Designing a nanobody against Echinococcus elongation factor 1

The target is eukaryotic translation elongation factor 1 from Echinococcus.

Target sequence, possibly a single domain: MVSADLETLNILSLENPSLRATNDYEKALTYQYLEWKQKFVGFSGNKANQKSQLTALSEDLMSRVFLTGNSLKGIDIVIARCIEDHLFGMSFDEKEKLCGALRWYTLVQKLYPSLMFVPFQRTKIY

Starting nanobody, numbered sequentially along the chain: QVQLQESGGGLVQAGGSLRLSCAASGSISGFLQAGWYRQAPGKQREFVAISRVIFSASAGSVKGRFTISRDNAKNTVYLQMNSLEPEDTAVYYCNVKTRTGSYWGQGTQVTVSA

A model of the two together, with the target as the first chain:
């Protein structure tokens, strides 16, 4: 599970070296977000716990552009891929509670368009 | 407008323990991230440990020995340092990120003698 994600991160870094974690700080965060992912996936039968985890992730992202800082890294793509279906399936009210995560996801998706587009508009845009 | 004050540094023998504290004052809206960094003479400042909303993380060299924690009621961040080694000798700096910005303390000296 973690080893498959580590291989994905390596592949992403070979395709685009700017996505590679380059220092102890970025590597430590990358590992912790992979552990977060394992817990998130482990609750697949428990939507309340997964919503709570997404809420915490959204709060975590309020102070930063990307997961490790100001630069897009492979871990942003791995986490975005992990949650894209959950975000797509959310109601407008649910999405409003996740503004940090949705702002982050939208930016990651714009920079890595193979990710699913997740609409989030207050129905006021025509 | 956030001031940070570190304390708890000092001289300790190898194998010993210290607990660093970082108390925040001023216009505090809560910690989105708190962290400890260190700088030894002639070296660059390096990451030691951080606490984020959803987890904590630490540098490989201190993993298992150092533990970051916080007391949100006191706006204080701690670093528990166990099994100290001479290589841990450095000035330790607290960093806190809030909704209003990123703030650094002045540092506290930790010296580990053989």
């Amino acid at each position: 599970m973690v080893s498959a994600d580590l291989e994905t991160l390596n592949i992403l870094s070979l395709e685009n070296p700017s996505l590679r974690a380059t220092n102890d700080y970025e590597k430590a965060l990358t590992y912790q977000y992979l552990e977060w992912k394992q817990k998130f996936v482990g609750f697949s039968g428990n939507k309340a716990n997964q919503k709570s985890q997404l809420t915490a992730l959204s709060e975590d992202l309020m102070s930063r552009v990307f997961l490790t800082g100001n630069s897009l890294k492979g871990i942003d793509i791995v986490i975005a891929r992990c949650i894209e279906d959950h975000l797509f399936g959310m109601s407008f009210d649910e999405k409003e509670k996740l503004c940090g995560a949705l702002r982050w996801y939208t930016l990651v998706q714009k920079l890595y368009p193979s990710l699913m587009f997740v609409p989030f508009q207050r129905t006021k845009i025509y | 407008q956030v001031q940070l004050q570190e304390s708890g540094g000092g001289l300790v023998q190898a194998g010993g323990s210290l607990r660093l504290s970082c108390a925040a004052s001023g216009s505090i809206s809560g910690f989105l991230q708190a962290g400890w960094y260190r700088q030894a003479p002639g070296k660059q400042r390096e990451f030691v440990a951080i606490s984020r909303v959803i987890f904590s993380a630490s540098a490989g060299s201190v993993k298992g020995r150092f533990t970051i924690s916080r007391d949100n009621a006191k706006n204080t961040v701690y670093l528990q340092m166990n099994s100290l080694e001479p290589e841990d000798t450095a000035v330790y700096y607290c960093n806190v990120k809030t909704r209003t910005g990123s703030y650094w303390g002045q540092g506290t000296q930790v010296t580990v003698s053989a």

All structures and binding outcomes here are computed predictions, not measurements.

The first design is I50S+I54L+S58G, all in the nanobody's CDR2 loop. Ile50 rests against the target's Tyr25 and Leu29, Ile54 nestles among its Tyr33, Trp36, Ala56, Leu57 and Asp60, and Ser58 grazes its Ala28. Computed binding goes down sharply from the starting baseline, and no reliable pose emerges. Shrinking one hydrophobic side chain and reshaping another may spoil the fit, though the three effects cannot be separated.

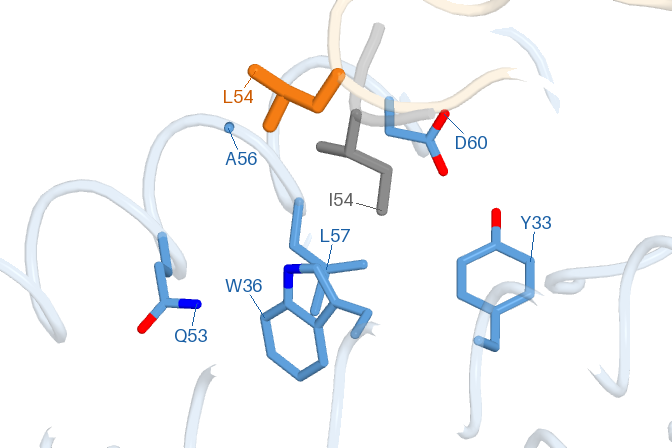
I54L laid onto the baseline pose, with the old side chain gray, the new one orange and target residues, including Tyr33 and Trp36, blue. The close-ups each come from a single predicted structure, whose polar contacts are dashed; the description keeps to bonds found in a majority of the models.

Next comes R52F+I54W+F55H. The nanobody's Arg52 hydrogen-bonds to target Tyr25, Tyr33 and the Leu67 backbone, and lies against Leu29 and Arg64. Ile54 fills the site by target Trp36, while Phe55 covers target Leu29, Gln32 and Tyr33. This design is predicted to bind far more weakly and cannot be placed with confidence. Phenylalanine cannot make arginine's side-chain hydrogen bonds, tryptophan may be too large, and histidine is more polar than the ring it replaces.

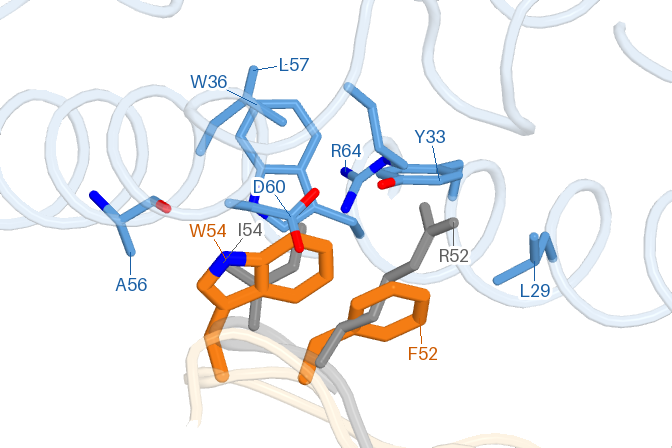
R52F and I54W overlaid on the baseline pose, near target Leu29, Tyr33, Trp36 and Arg64.

G30R+S56T+T100Y changes one residue in each binding loop. Gly30 and Thr100 have no steady target contact, and Ser56 only brushes target Gln32. Computed binding goes up, making this the baseline. Arg30 forms a salt bridge with target Glu59, while Thr56 remains marginal and Tyr100 finds no steady partner. The charge pair is a plausible explanation, but G30R is never tested alone.

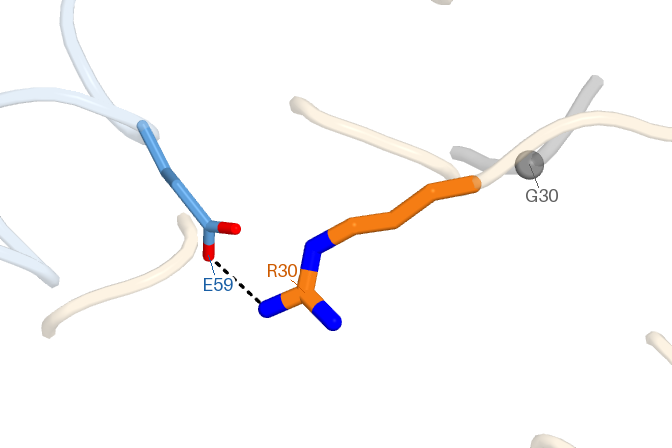
G30R with target Glu59.

I50Y replaces the isoleucine lying against target Tyr25 and Leu29. The result is far inferior by the score, with no dependable pose. Since this is a single mutation, the position itself is sensitive: a long, rigid ring probably does not fit the space that suits isoleucine.

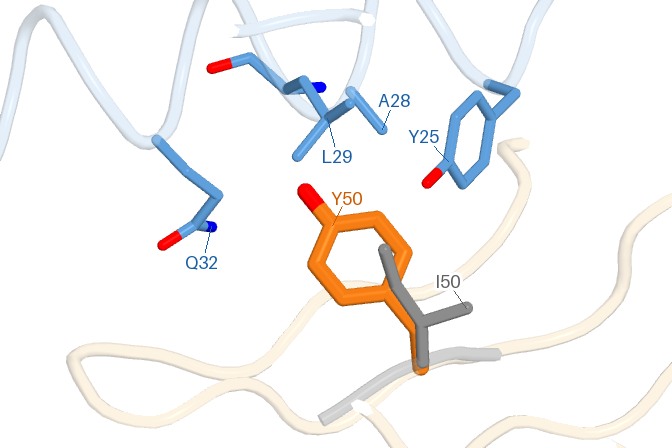
I50Y beside target Tyr25, Ala28, Leu29 and Gln32.

In L32A+V53I+S58R, the outgoing Leu32 contacts target Met62 and Ser63, Val53 leans on target Glu59 and Asp60, and Ser58 skims target Ala28. The design is predicted to bind more tightly, and all three mutations carry forward. Ile53 keeps valine's partners and adds a backbone hydrogen bond to target Asp60. Ala32 lightly touches target Ser63 and Arg64, and Arg58 stays peripheral. The loops may settle more comfortably this way. Arg30 loses its salt bridge, so that pair appears dispensable.

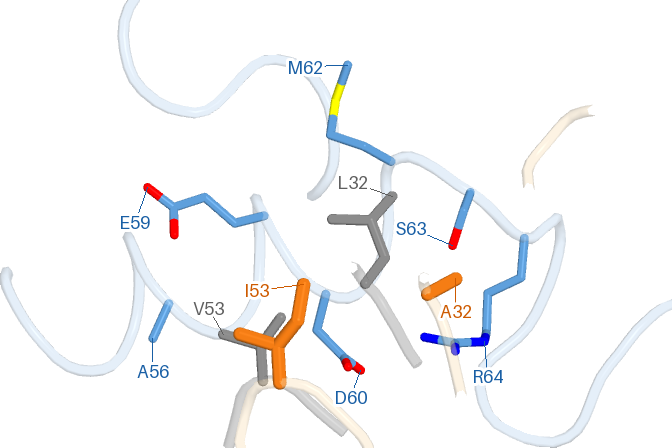
V53I and L32A with target Glu59, Asp60, Met62, Ser63 and Arg64.

K97E reverses a charge in CDR3, where Lys97 just reaches target Tyr25. It is superior by the score and becomes the baseline. Glu97 makes faint contact with target Tyr25 and Arg64, while the nanobody's Ile50 loses its contact with target Leu29. No salt bridge appears, but a negative charge near the positive Arg64 plausibly improves the electrostatics, which can act without close contact.

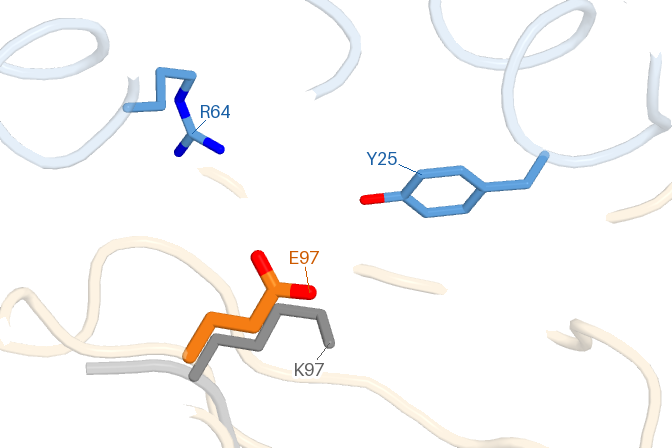
K97E near target Tyr25 and Arg64.

I50R+I53T+F55L alters three hydrophobic CDR2 residues: Ile50 on target Tyr25, Ile53 on target Glu59 and Asp60, and Phe55 on target Leu29, Gln32 and Tyr33. Computed binding goes down steeply, leaving no trustworthy pose. Burying a charge at position 50 could be costly, as could reducing the nonpolar surface at the other two.

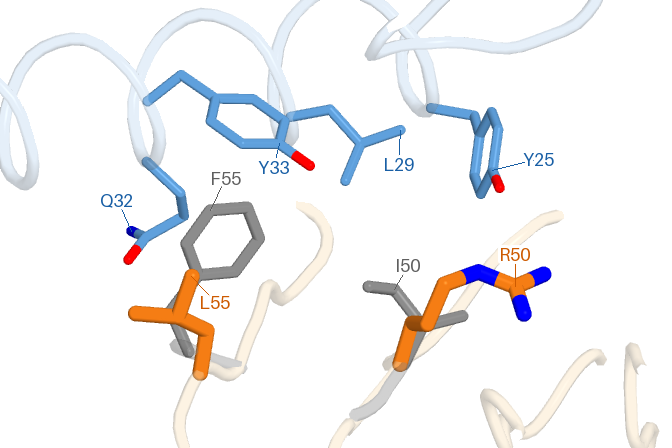
F55L and I50R placed on the baseline pose, with target Tyr25, Leu29, Gln32 and Tyr33.

With R52W+I53L+R58W, the mutations fall on Arg52 with its hydrogen bonds, Ile53 beside target Glu59 and Asp60, and Arg58 at the edge of target Ala28. Predicted binding is much weaker, and the complex is uncertain. Tryptophan probably cannot reproduce arginine's flexible reach and polar tip, although the other mutations may contribute.

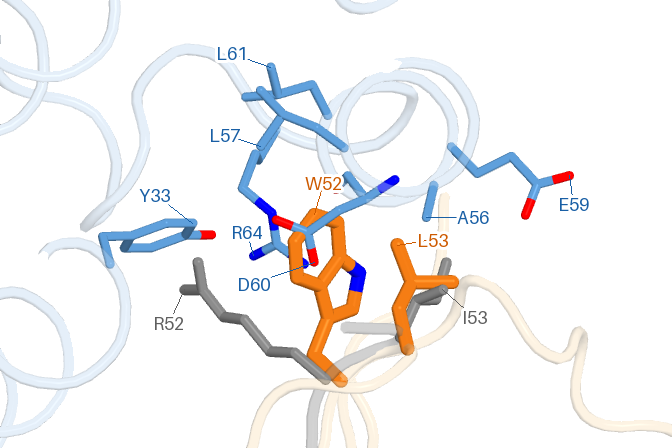
R52W and I53L superimposed on the baseline pose, near target Tyr33, Glu59, Asp60 and Arg64.

The next design is Q33F+T56I+E97I. In CDR1, Gln33 both hydrogen-bonds to and rests on target Tyr25. Thr56 grazes target Gln32, and Glu97 grazes target Tyr25 and Arg64. By the score, this is far inferior to the baseline, and no convincing pose is found. All three side chains become nonpolar, so losing the glutamine's hydrogen bond or the glutamate's charge could be responsible.

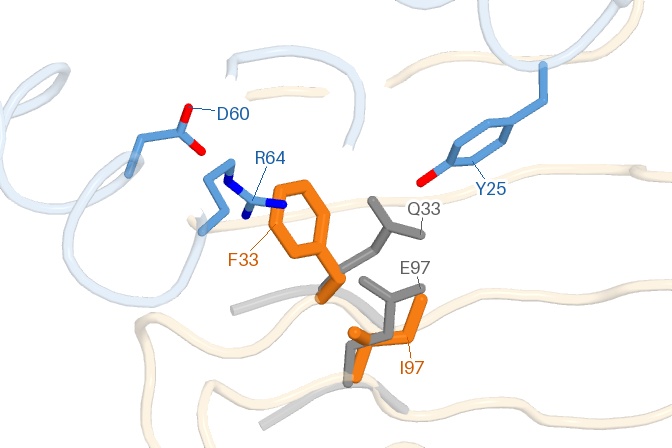
Q33F and E97I laid over the baseline pose, with target Tyr25, Asp60 and Arg64.

I53L+I54P+T56L changes Ile53, next to target Glu59 and Asp60, Ile54, tucked against target Tyr33 and Trp36, and Thr56, near target Gln32. The nanobody is predicted to bind far more weakly, with no reliable contacts to inspect. Proline restricts the backbone and offers less side chain to bury, so it may both distort CDR2 and underfill the site.

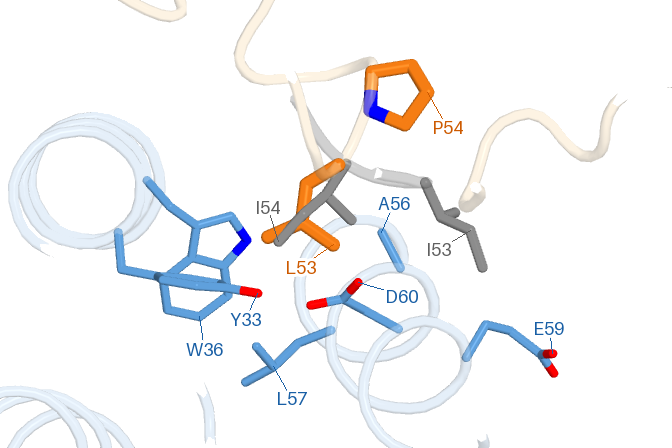
I53L and I54P with target Tyr33, Trp36, Glu59 and Asp60.

F55G acts alone on the ring that covers target Leu29, Gln32 and Tyr33. Computed binding goes down a long way. Gly55 retains only a glancing contact with target Gln32, and Arg52 loses its hold on target Tyr25 and Leu29. New hydrogen bonds elsewhere, including one from Arg52 to the target's Asp60 backbone, do not compensate. The ring likely buries hydrophobic surface and also helps position its neighbors.

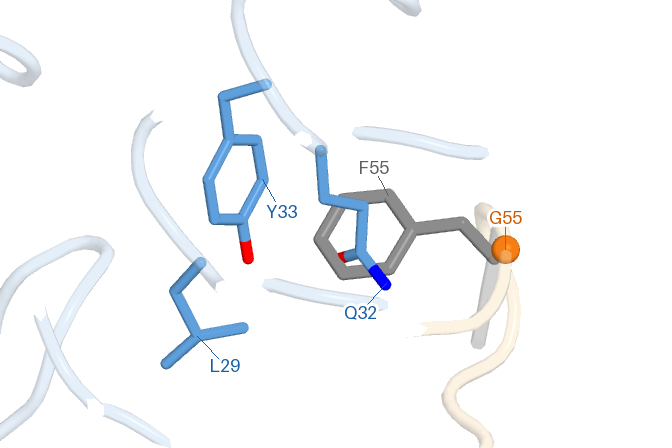
F55G beside target Leu29, Gln32 and Tyr33.

A32R+I53V+T56P involves Ala32, which now has a backbone hydrogen bond to target Arg64, Ile53 on target Glu59 and Asp60, and Thr56 by target Gln32. The design is markedly inferior by the score. Arg32 keeps the backbone bond and gains a hydrogen bond to target Ser63, but Val53 and Pro56 have no steady target contact. Valine made contact at position 53 in earlier designs, which suggests that the proline or the arginine shifts the fit.

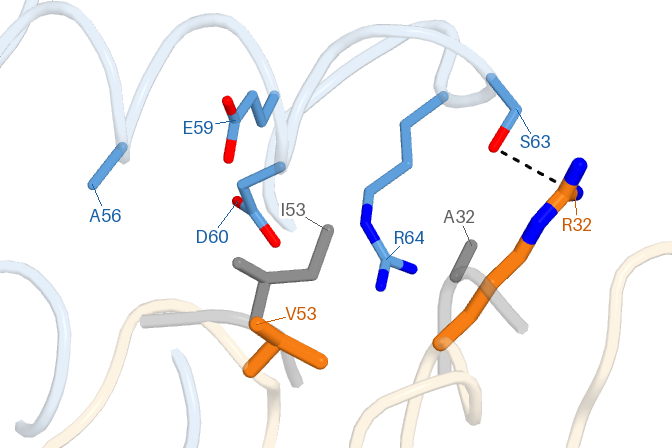
A32R and I53V with target Glu59, Asp60, Ser63 and Arg64.

R52F+I53P+E97L replaces the hydrogen-bonding Arg52, its neighbor Ile53 on target Glu59 and Asp60, and Glu97 near target Arg64. Much weaker binding is predicted. Phe52 lies against target Tyr25, Leu29 and Arg64 without any of arginine's hydrogen bonds. Pro53 keeps isoleucine's partners, Leu97 makes only light contact, and Arg30 regains its salt bridge. Packing seemingly cannot replace the lost polar interactions, though proline may also strain the loop.

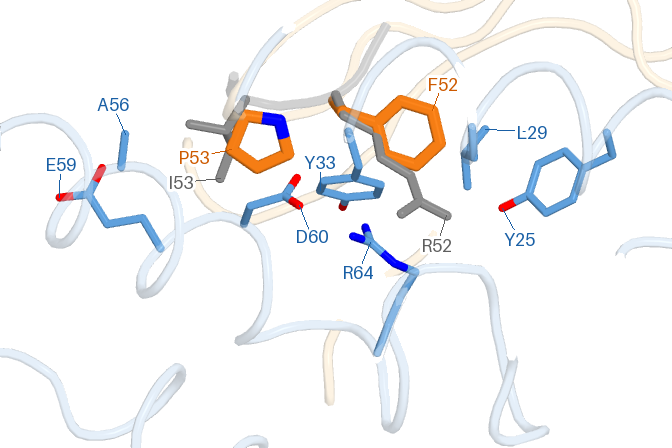
R52F and I53P among target Tyr25, Leu29, Tyr33, Glu59, Asp60 and Arg64.

F55S puts a small polar residue where phenylalanine meets target Leu29, Gln32 and Tyr33. Computed binding goes down heavily, and the pose is unresolved. Serine lacks glycine's unusual flexibility, so the two results together point to the missing ring more than to a floppy backbone.

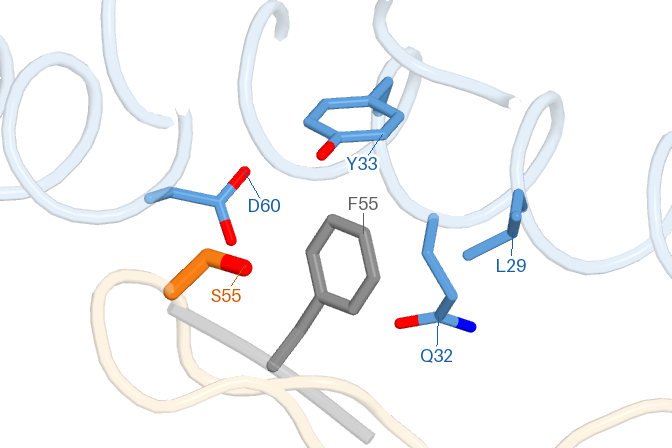
F55S set onto the baseline pose, with target Leu29, Gln32, Tyr33 and Asp60.

R52S changes only the arginine bonded to target Tyr25, Tyr33 and the Leu67 backbone. This design is predicted to bind far more weakly. Ser52 hydrogen-bonds to target Asp60 instead, and the original network is gone. Arginine sits close to the like-charged target Arg64, but its bonds and packing apparently outweigh any repulsion.

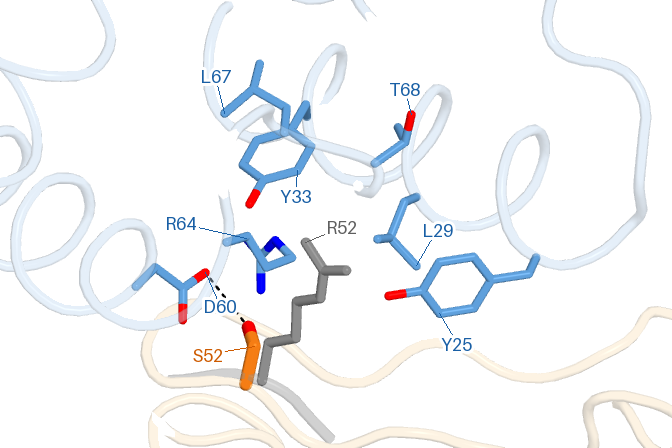
R52S with target Tyr25, Tyr33, Asp60, Arg64 and Leu67.

I54T introduces a hydroxyl where isoleucine sits among target Tyr33, Trp36, Ala56, Leu57 and Asp60. It is inferior by the score, though less severely than the other rejected designs. Thr54 gains side-chain and backbone hydrogen bonds to target Asp60 but loses contact with target Tyr33 and Leu57. Threonine shares isoleucine's branching, which may preserve part of the fit, yet hydrophobic filling seems worth more here than the new bonds.

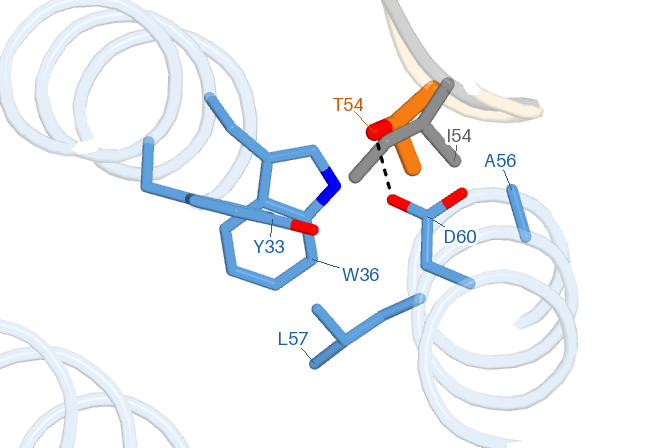
I54T among target Tyr33, Trp36, Ala56, Leu57 and Asp60.

The best design overall is G30R+L32A+V53I+S56T+S58R+K97E+T100Y. It has a confidently modelled interface and is predicted to bind far more tightly than the starting nanobody.

Final sequence: QVQLQESGGGLVQAGGSLRLSCAASGSISRFAQAGWYRQAPGKQREFVAISRIIFTARAGSVKGRFTISRDNAKNTVYLQMNSLEPEDTAVYYCNVETRYGSYWGQGTQVTVSA

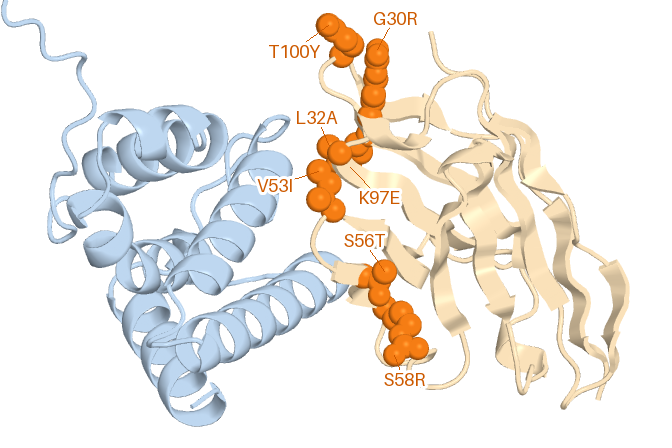
The final complex, with the target pale blue, the nanobody pale orange and side chains that differ from the start as orange spheres.

For this target, the predictions favor a CDR2 core of Arg52, Ile54 and Phe55. Position 52 calls for a long hydrogen-bond donor that reaches target Tyr25, Tyr33 and the Leu67 backbone. Position 54 suits a branched hydrophobic side chain beside target Trp36 and Leu57, and position 55 an aromatic ring over target Leu29, Gln32 and Tyr33. The nanobody's compact Ile50, polar Gln33 and framework Phe47 complete the interface around target Tyr25.

The predicted gains lie around that core. Glutamate is favored over lysine at position 97, near target Arg64, while Ala32, Ile53 and the other retained mutations are supported only in combination. The predictions argue against a bulky ring at 50, a short side chain at 52 or 55, and a polar one at 54. Every design with an aromatic residue at 52 or a new proline in CDR2 also fares badly, though always alongside other mutations. New hydrogen bonds do not rescue computed binding when they come at the expense of core contacts.